Fitting a nanobody to human connector enhancer of kinase suppressor of Ras 1

The site on connector enhancer of kinase suppressor of Ras 1 posed a problem of mixed chemistry. Across its helices and loops, leucine, proline and tryptophan lay beside amides and charged groups. A binder had to cover the nonpolar surface without stripping water from polar atoms and leaving them unpaired.

Target sequence: GSSGSSGMEPVETWTPGKVATWLRGLDDSLQDYPFEDWQLPGKNLLQLCPQSLEALAVRSLGHQELILGGVEQLQALSSRLQTENSGPSSG

Starting nanobody: QVQLVESGGGLVQAGDSLRLSCAASGRTSSIIRMGWFRQAPGKERERVASILIVFDLIDYADSVKGRFTISRDNAKRTLYLQMNTLKPEDTAVYYCAALGPLGKWYWGQGTQVTVSS

The predicted pose of the binder on its target:
């Protein structure tokens, strides 16, 4: 709809471009990964685990912790947005 | 690195089907994404279809949706493109491509597909 003051759209609807931008913003140490070429939608961002990160050539444990920690925060925010923050805050 | 060899191209008539194969060898366990691209004479190379390996996520160019099917055989490290209901505008050199861990794309030599009207 047209109520654009709701904050963050559900992560599972994020485009691969939005996902890549979000990954780029986590930490400067991640800048050399080809996130844009992963073409990873938000639904699959939420499915990342150590094994899938290894398959995407993210082999540094520290880098995995940065990414997975970020994903956990997104999952927590998505849960709360589904239950509470759907009301308009006045445009 | 990664070596890619395409096969299965040829001359066919409009409405026919053709199946392309791409054999991958070398450091194939590091491939992040595989796909098919094509280039007609005088035109820029365009993506046809690709797969993100870890999740088997498939994407197609709008011009081929419903007619082409990409698939792969993990055991043989082979990528396929089934091309049905071929049209003259599908005429091109088709390239197999693979994305490596550092963002480098590896390309095959290409296989010619010609569709006569």
């Amino acid at each position: 709809g047209s109520s654009g003051s709701s904050g963050m759209e559900p992560v599972e609807t994020w485009t691969p471009g939005k996902v890549a931008t979000w990954l780029r913003g986590l930490d400067d140490s991640l800048q050399d990964y080809p996130f844009e070429d992963w073409q990873l939608p938000g639904k699959n961002l939420l499915q990342l685990c150590p094994q899938s990160l290894e398959a995407l050539a993210v082999r540094s444990l520290g880098h995995q912790e940065l990414i997975l920690g970020g994903v956990e925060q997104l999952q927590a925010l998505s849960s709360r947005l589904q239950t509470e923050n759907s009301g308009p805050s006045s445009g | 690195q990664v070596q890619l060899v395409e096969s299965g191209g040829g001359l066919v008539q409009a409405g026919d089907s053709l199946r392309l194969s791409c054999a991958a060898s070398g450091r194939t366990s590091s491939i992040i994404r595989m796909g098919w691209f094509r280039q007609a004479p005088g035109k820029e190379r365009e993506r046809v279809a690709s797969i993100l390996i870890v999740f088997d996520l498939i994407d197609y160019a709008d011009s081929v949706k419903g007619r082409f099917t990409i698939s792969r055989d993990n055991a043989k490290r082979t990528l396929y493109l089934q091309m049905n209901t071929l049209k003259p505008e599908d005429t091109a050199v088709y390239y197999c491509a693979a994305l490596g861990p550092l963002g480098k794309w590896y390309w095959g030599q290409g296989t010619q597909v010609t569709v006569s009207s």

Residues are numbered sequentially along each chain, not by an antibody convention. Every edit was made to the binder and compared with the working design, the best up to that point. All structures, and all gains, losses and neutral effects, were computational estimates rather than measurements.

Step 1. L57Q, D59S and G103S were made together. Leu57 in CDR2 had packed on target Pro41, Asp59 had no steady contact, and Gly103 in CDR3 had grazed target Pro34. Modeling suggested that the edits greatly loosened binding. No reliable complex emerged, so the loss could not be traced to any one edit, and the starting design stayed.

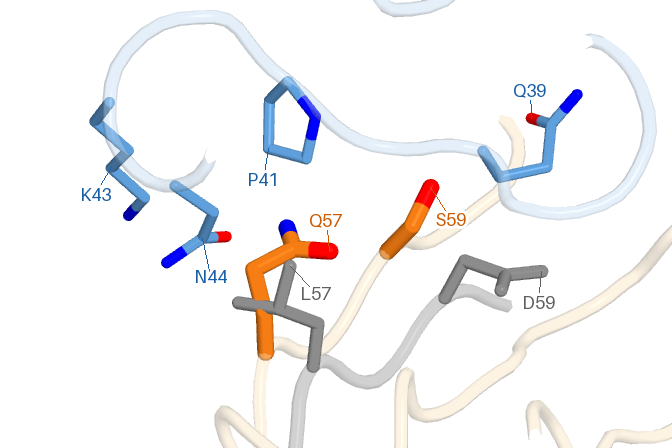
L57Q and D59S near target Gln39, Pro41, Lys43 and Asn44, with old side chains gray, new ones orange and target residues blue. Only one of the repeated predictions is pictured each time, with dashes for its possible hydrogen bonds; the discussion ignores those that don't recur across predictions.

Step 2. R33S and K104R accompanied L57Q. Arg33 in CDR1 had hydrogen-bonded to the backbone of target Asp37 and Trp38 and packed on Gln39. Leu57 had rested on target Pro41, while Lys104 had no lasting partner. The combination was predicted to improve binding and became the working design. Gln57 still packed on Pro41, and neither Ser33 nor Arg104 held a steady contact. Binder Leu52 now reached target Leu40, and binder Phe55 reached target Ser52. Removing the long arginine may have let CDR2 settle closer, though no edit was isolated.

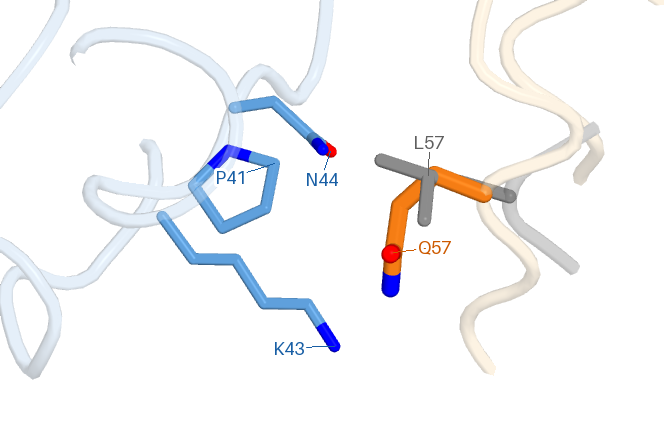
L57Q beside target Pro41, Lys43 and Asn44.

Step 3. The binder was changed by F55Y alone. Phe55 in CDR2 had nestled among target Leu40, Asn44, Gln47, Leu48 and Ser52. What followed was a severe predicted impairment, with no dependable pose, and the edit was dropped. Tyrosine differs only by a hydroxyl, so the pocket probably lacked either room or a hydrogen-bond partner for it.

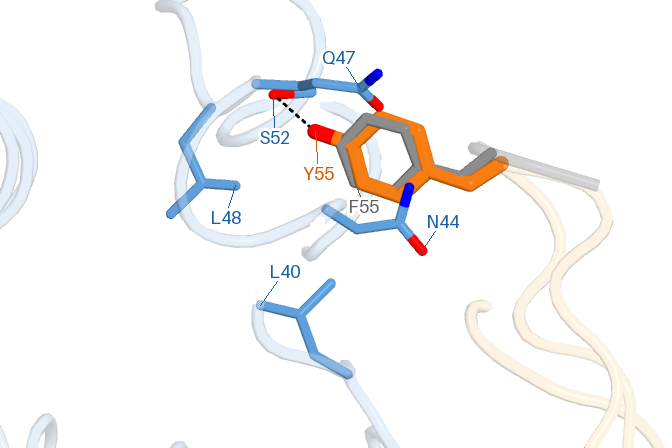
F55Y among target Leu40, Asn44, Gln47, Leu48 and Ser52.

Step 4. F55Y was combined with D59H and P101R. Phe55 had filled the same pocket, while Asp59 had brushed target Gln39 and Pro101 target Ala57. The modeled variant looked like a far worse binder than the working design and was discarded. It could not be placed with confidence. The tyrosine could account for that by itself, so little was learned about the other edits.

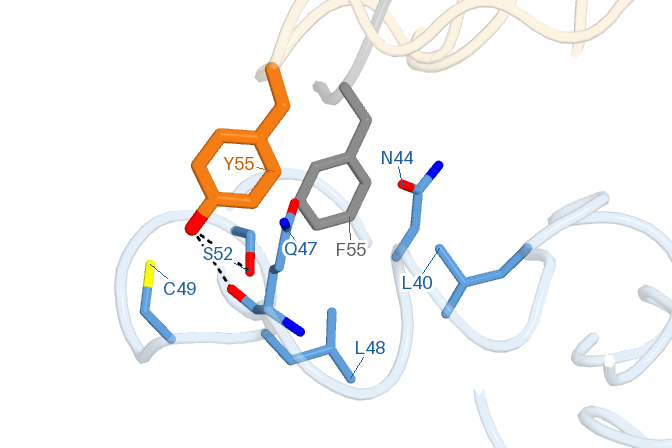
F55Y with target Leu40, Asn44, Gln47, Leu48, Cys49 and Ser52.

Step 5. I32R, V54N and L99S came next. Ile32 in CDR1 had packed on target Leu56, Val54 on target Ser52, Ala55 and Leu56, and Leu99 on target Asp37. The model suggested that the edits strongly hindered recognition, and they were not kept. No trustworthy pose remained. Each replaced hydrocarbon with a polar group, plausibly a poor trade around Leu56, which has no side-chain hydrogen bonds to offer.

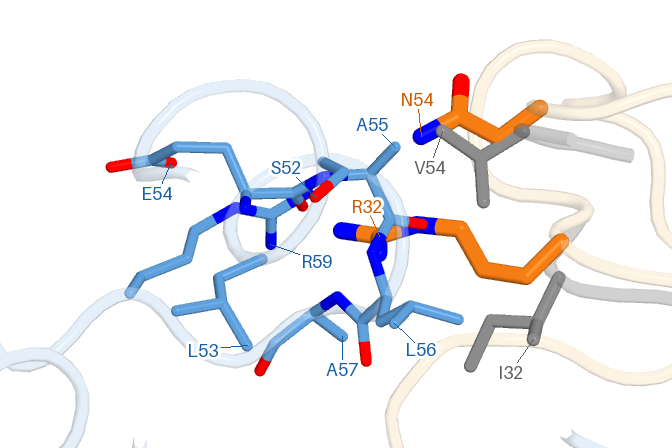
I32R and V54N, overlaid on the earlier pose, near target Ser52, Ala55, Leu56 and Arg59.

Step 6. Q57V, L102R and W105Y were applied together. Gln57 had lain on target Pro41, Leu102 had no regular contact, and Trp105 in CDR3 had both packed on and hydrogen-bonded to target Asp37. The modeled complex suggested essentially unchanged binding, so the working design stood. Val57 kept the Pro41 contact, Arg102 skimmed target Pro34, and Tyr105 reproduced both interactions with Asp37. Either aromatic residue apparently could supply a broad face and a donor for the carboxylate.

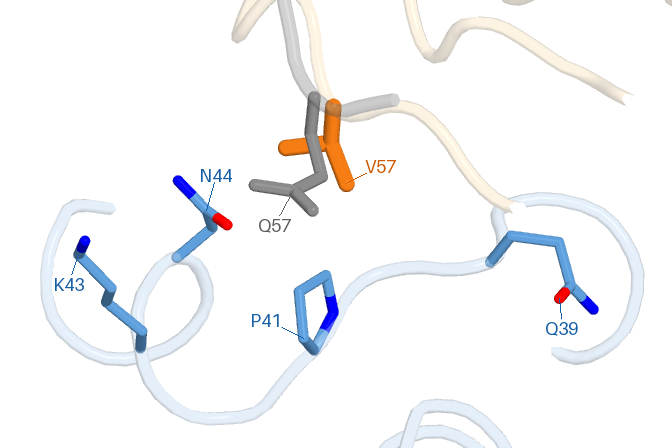
Q57V near target Gln39, Pro41, Lys43 and Asn44.

Step 7. L52I was paired with G103A. Leu52 in CDR2 had packed on target Trp38 and Leu40, and Gly103 had lightly touched target Pro34 and Asp37. The pair was predicted to weaken binding sharply and was set aside. There was no convincing complex to inspect. Isoleucine branches nearer the backbone than leucine and may have fitted poorly, but a contribution from the alanine could not be excluded.

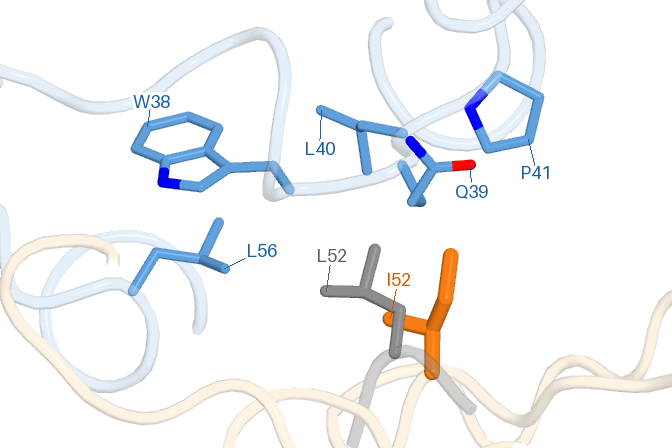
L52I facing target Trp38, Gln39, Leu40, Pro41 and Leu56.

Step 8. The sole edit was D59S, at a CDR2 position where aspartate had only grazed target Gln39. What followed was a predicted enhancement of binding, and the variant became the working design. Ser59 hydrogen-bonded to Gln39, framework Arg47 of the binder packed on that glutamine, and binder Leu52 gained contact with target Leu56. A small, neutral hydroxyl seemed to suit the amide while letting neighboring residues close in.

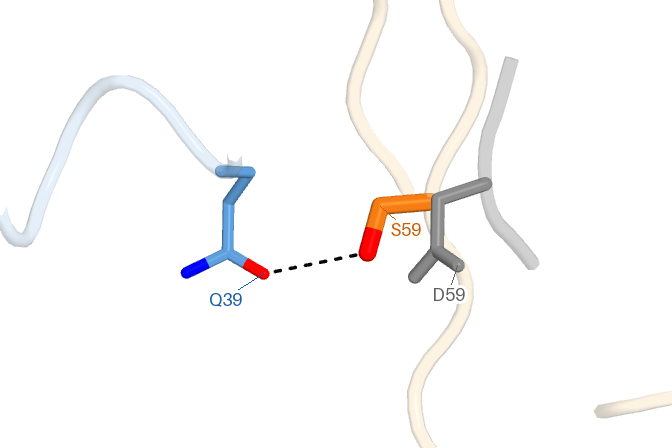
D59S next to target Gln39.

Step 9. S59Y replaced the serine that had hydrogen-bonded to target Gln39. In the model, the variant looked like a worse binder, and serine was retained. Tyr59 made only glancing contact with Gln39, and the bond was gone. A hydroxyl alone was evidently not enough: the ring probably held it too far from the backbone.

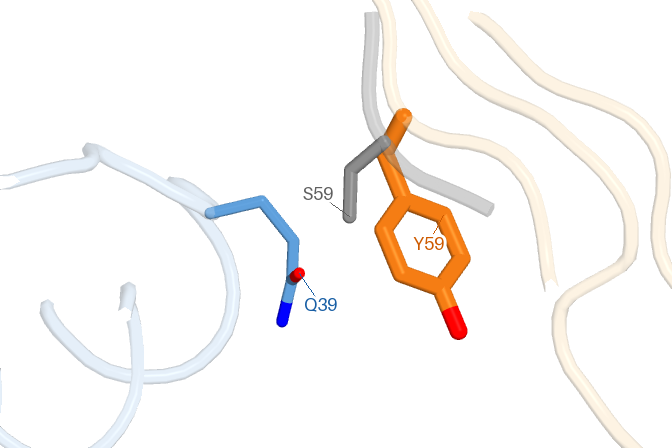
S59Y beside target Gln39.

Step 10. S59N and G103V altered the serine bonded to target Gln39 and the glycine that brushed target Pro34. The model suggested that they hindered recognition, and neither was adopted. Val103 packed on Pro34, but Asn59 merely skimmed target Pro16 and Gln39. The lost hydrogen bond was the likelier cause, consistent with the tyrosine result, though the edits were not separated.

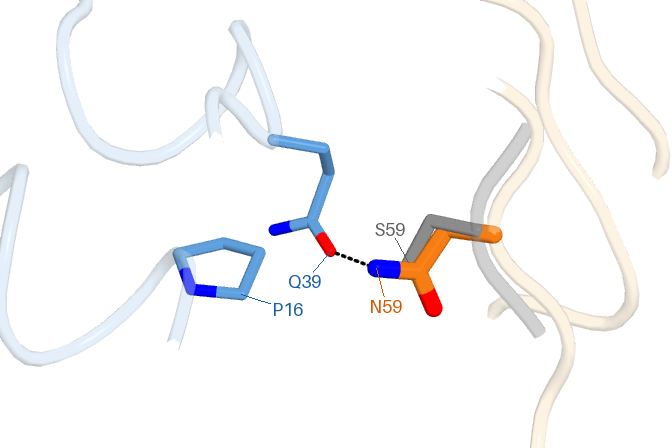
S59N with target Pro16 and Gln39.

Step 11. I32N was made with P101G. Ile32 had leaned on target Leu56, and Pro101 had faintly touched target Ala57 and Arg59. Modeling suggested much looser binding, so the working design was unchanged. No credible pose was found. Asparagine may have covered Leu56 poorly, or exchanging rigid proline for glycine may have left CDR3 too flexible.

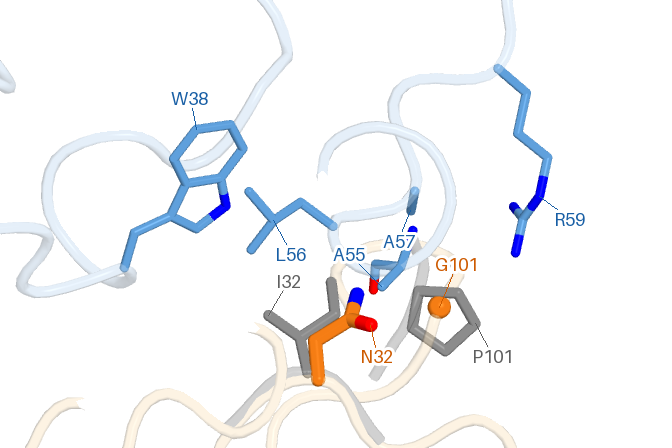
I32N and P101G, overlaid on the earlier pose, near target Trp38, Leu56, Ala57 and Arg59.

Step 12. S50Y enlarged a CDR2 residue that had scarcely reached target Gln39. The edit was predicted to weaken binding greatly and was rejected. Tyr50 packed on Gln39 and hydrogen-bonded to the backbone of target Trp38. However, binder Leu52 lost its packing on target Trp38 and Leu56, and binder Ser59 lost its bond to Gln39. The ring appeared to wedge the surfaces apart, costing more than its own contacts repaid.

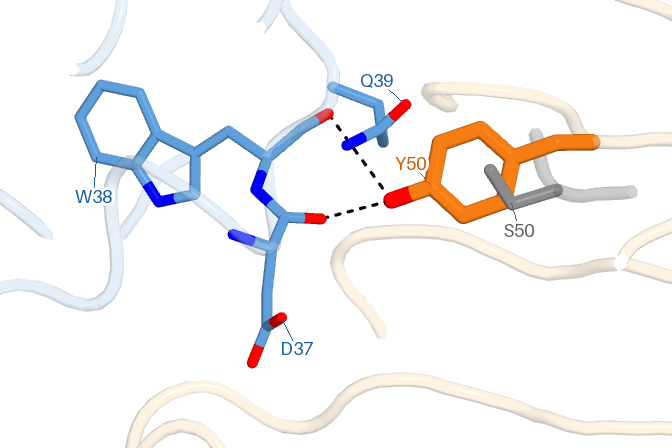
S50Y against target Asp37, Trp38 and Gln39.

Step 13. The binder was changed by G103S, where glycine had just brushed target Pro34. No net effect on binding was predicted, and glycine stayed. Ser103 packed on Pro34 and hydrogen-bonded to the backbone of target Asp32. Those gains may have been offset by displaced water or an altered loop conformation. Every edit from step 1 had now been tolerated in another setting, so that earlier loss probably depended on context.

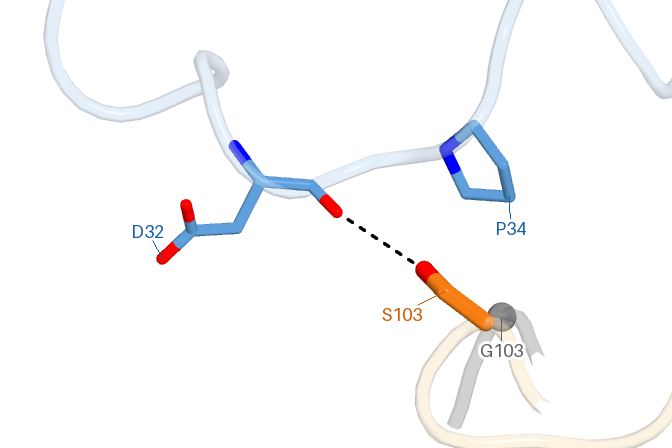
G103S near target Asp32 and Pro34.

Step 14. S29D in CDR1 and L102D in CDR3 replaced residues with no steady target contact. The modeled variant looked like a better binder and became the working design. Neither aspartate formed a lasting contact, so the interface did not explain the gain. An indirect effect on loop shape or solvation was possible, and neither edit could be credited alone.

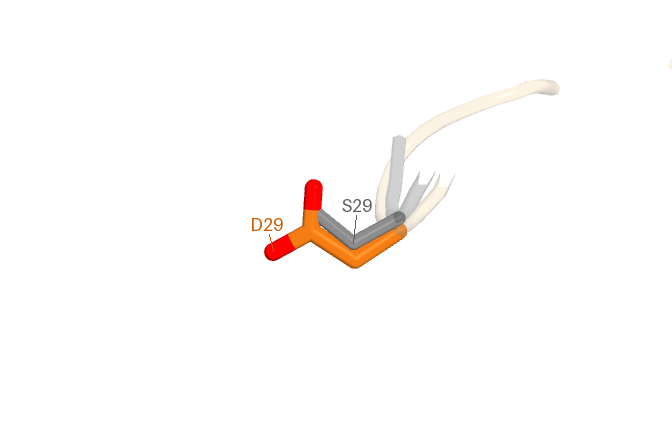
S29D, with no target residue close enough to be drawn.

Step 15. F55H, Q57T and L99W were combined. Phe55 had occupied the pocket lined by target Leu40 and Leu48, Gln57 had packed on target Pro41, and Leu99 had grazed target Pro34, Asp37 and Trp38. The model suggested badly hindered recognition, and the edits were abandoned. No reliable arrangement emerged. Histidine's polar ring may have suited the leucines poorly, although the bulky Trp99 could also have interfered.

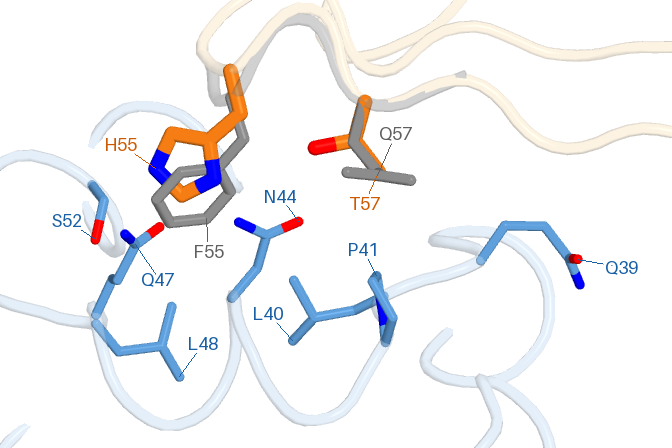
F55H and Q57T, overlaid on the earlier pose, near target Leu40, Pro41, Asn44, Gln47, Leu48 and Ser52.

Step 16. I32Y, S59D and W105V were introduced together. Ile32 had packed on target Leu56, while Ser59 and Trp105 had packed on and hydrogen-bonded to target Gln39 and Asp37, respectively. Modeling suggested far looser binding, and the working design was kept. The pose was too uncertain to interpret. Aspartate reversed the gain of step 8, valine had no side-chain donor, and tyrosine added bulk, so all three may have contributed.

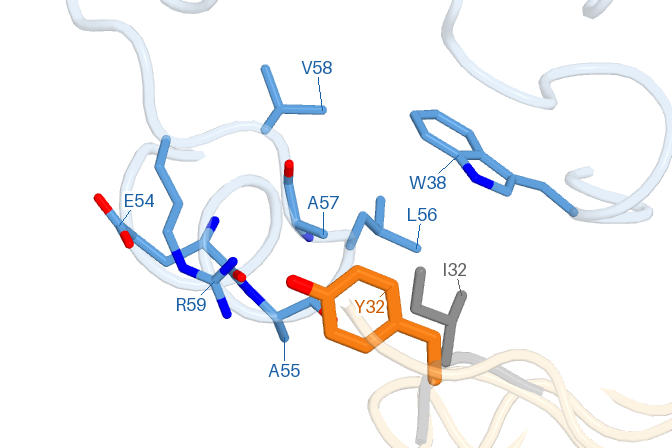
I32Y, overlaid on the earlier pose, near target Trp38, Ala55, Leu56 and Ala57.

Step 17. F55G and Q57R changed the ring seated against target Leu40 and Leu48 and the glutamine resting on target Pro41. They were predicted to weaken binding severely and were not carried forward. No dependable complex formed in the model. Glycine presumably left the pocket empty, and arginine may also have been repelled by nearby target Lys43.

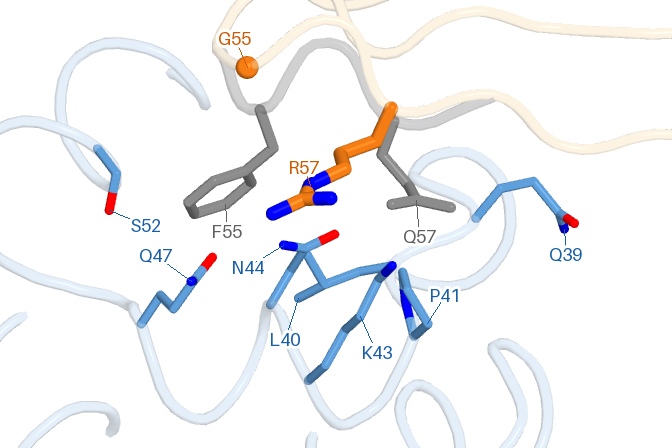
F55G and Q57R, overlaid on the earlier pose, near target Leu40, Pro41, Lys43, Asn44 and Gln47.

The best design overall came from step 14 and carried S29D, R33S, L57Q, D59S, L102D and K104R. It was predicted to bind far better than the starting nanobody, with a confidently modeled interface.

Final nanobody: QVQLVESGGGLVQAGDSLRLSCAASGRTDSIISMGWFRQAPGKERERVASILIVFDQISYADSVKGRFTISRDNAKRTLYLQMNTLKPEDTAVYYCAALGPDGRWYWGQGTQVTVSS

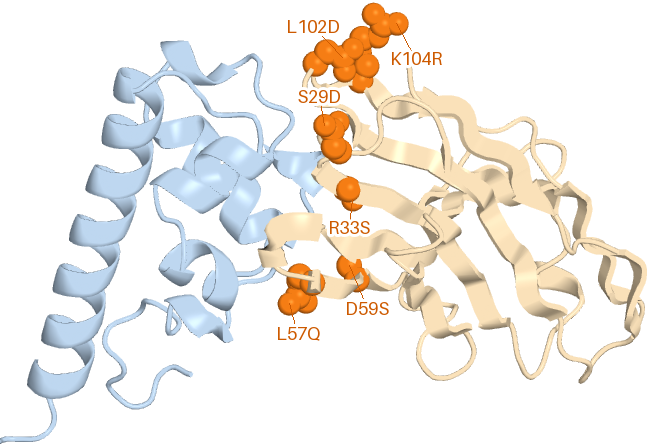
The whole final complex, with the target pale blue, the binder pale orange and side chains that differ from the start as orange spheres.

For this target, the predictions favored a closely fitted nonpolar core built mainly from CDR2. Binder Phe55 sat against target Leu40 and Leu48, and every variant replacing it fared far worse, even tyrosine alone. Binder Leu52, Val54 and Ile32 converged on target Leu56, with Leu52 also covering Trp38 and Leu40. These three appeared best left aliphatic and unchanged in shape, although they were only edited in combinations.

Around that core, the predictions favored a small hydroxyl at binder position 59 for target Gln39, which binder Arg47 also hydrogen-bonded in the final model. An aromatic donor at position 105, tryptophan or tyrosine, suited target Asp37, and position 57 accepted glutamine or valine against target Pro41. The changes to avoid were polar groups in the core, bulk at position 50 and larger side chains at position 59. A new hydrogen bond was no guarantee of a predicted gain, particularly when it came at the expense of existing packing.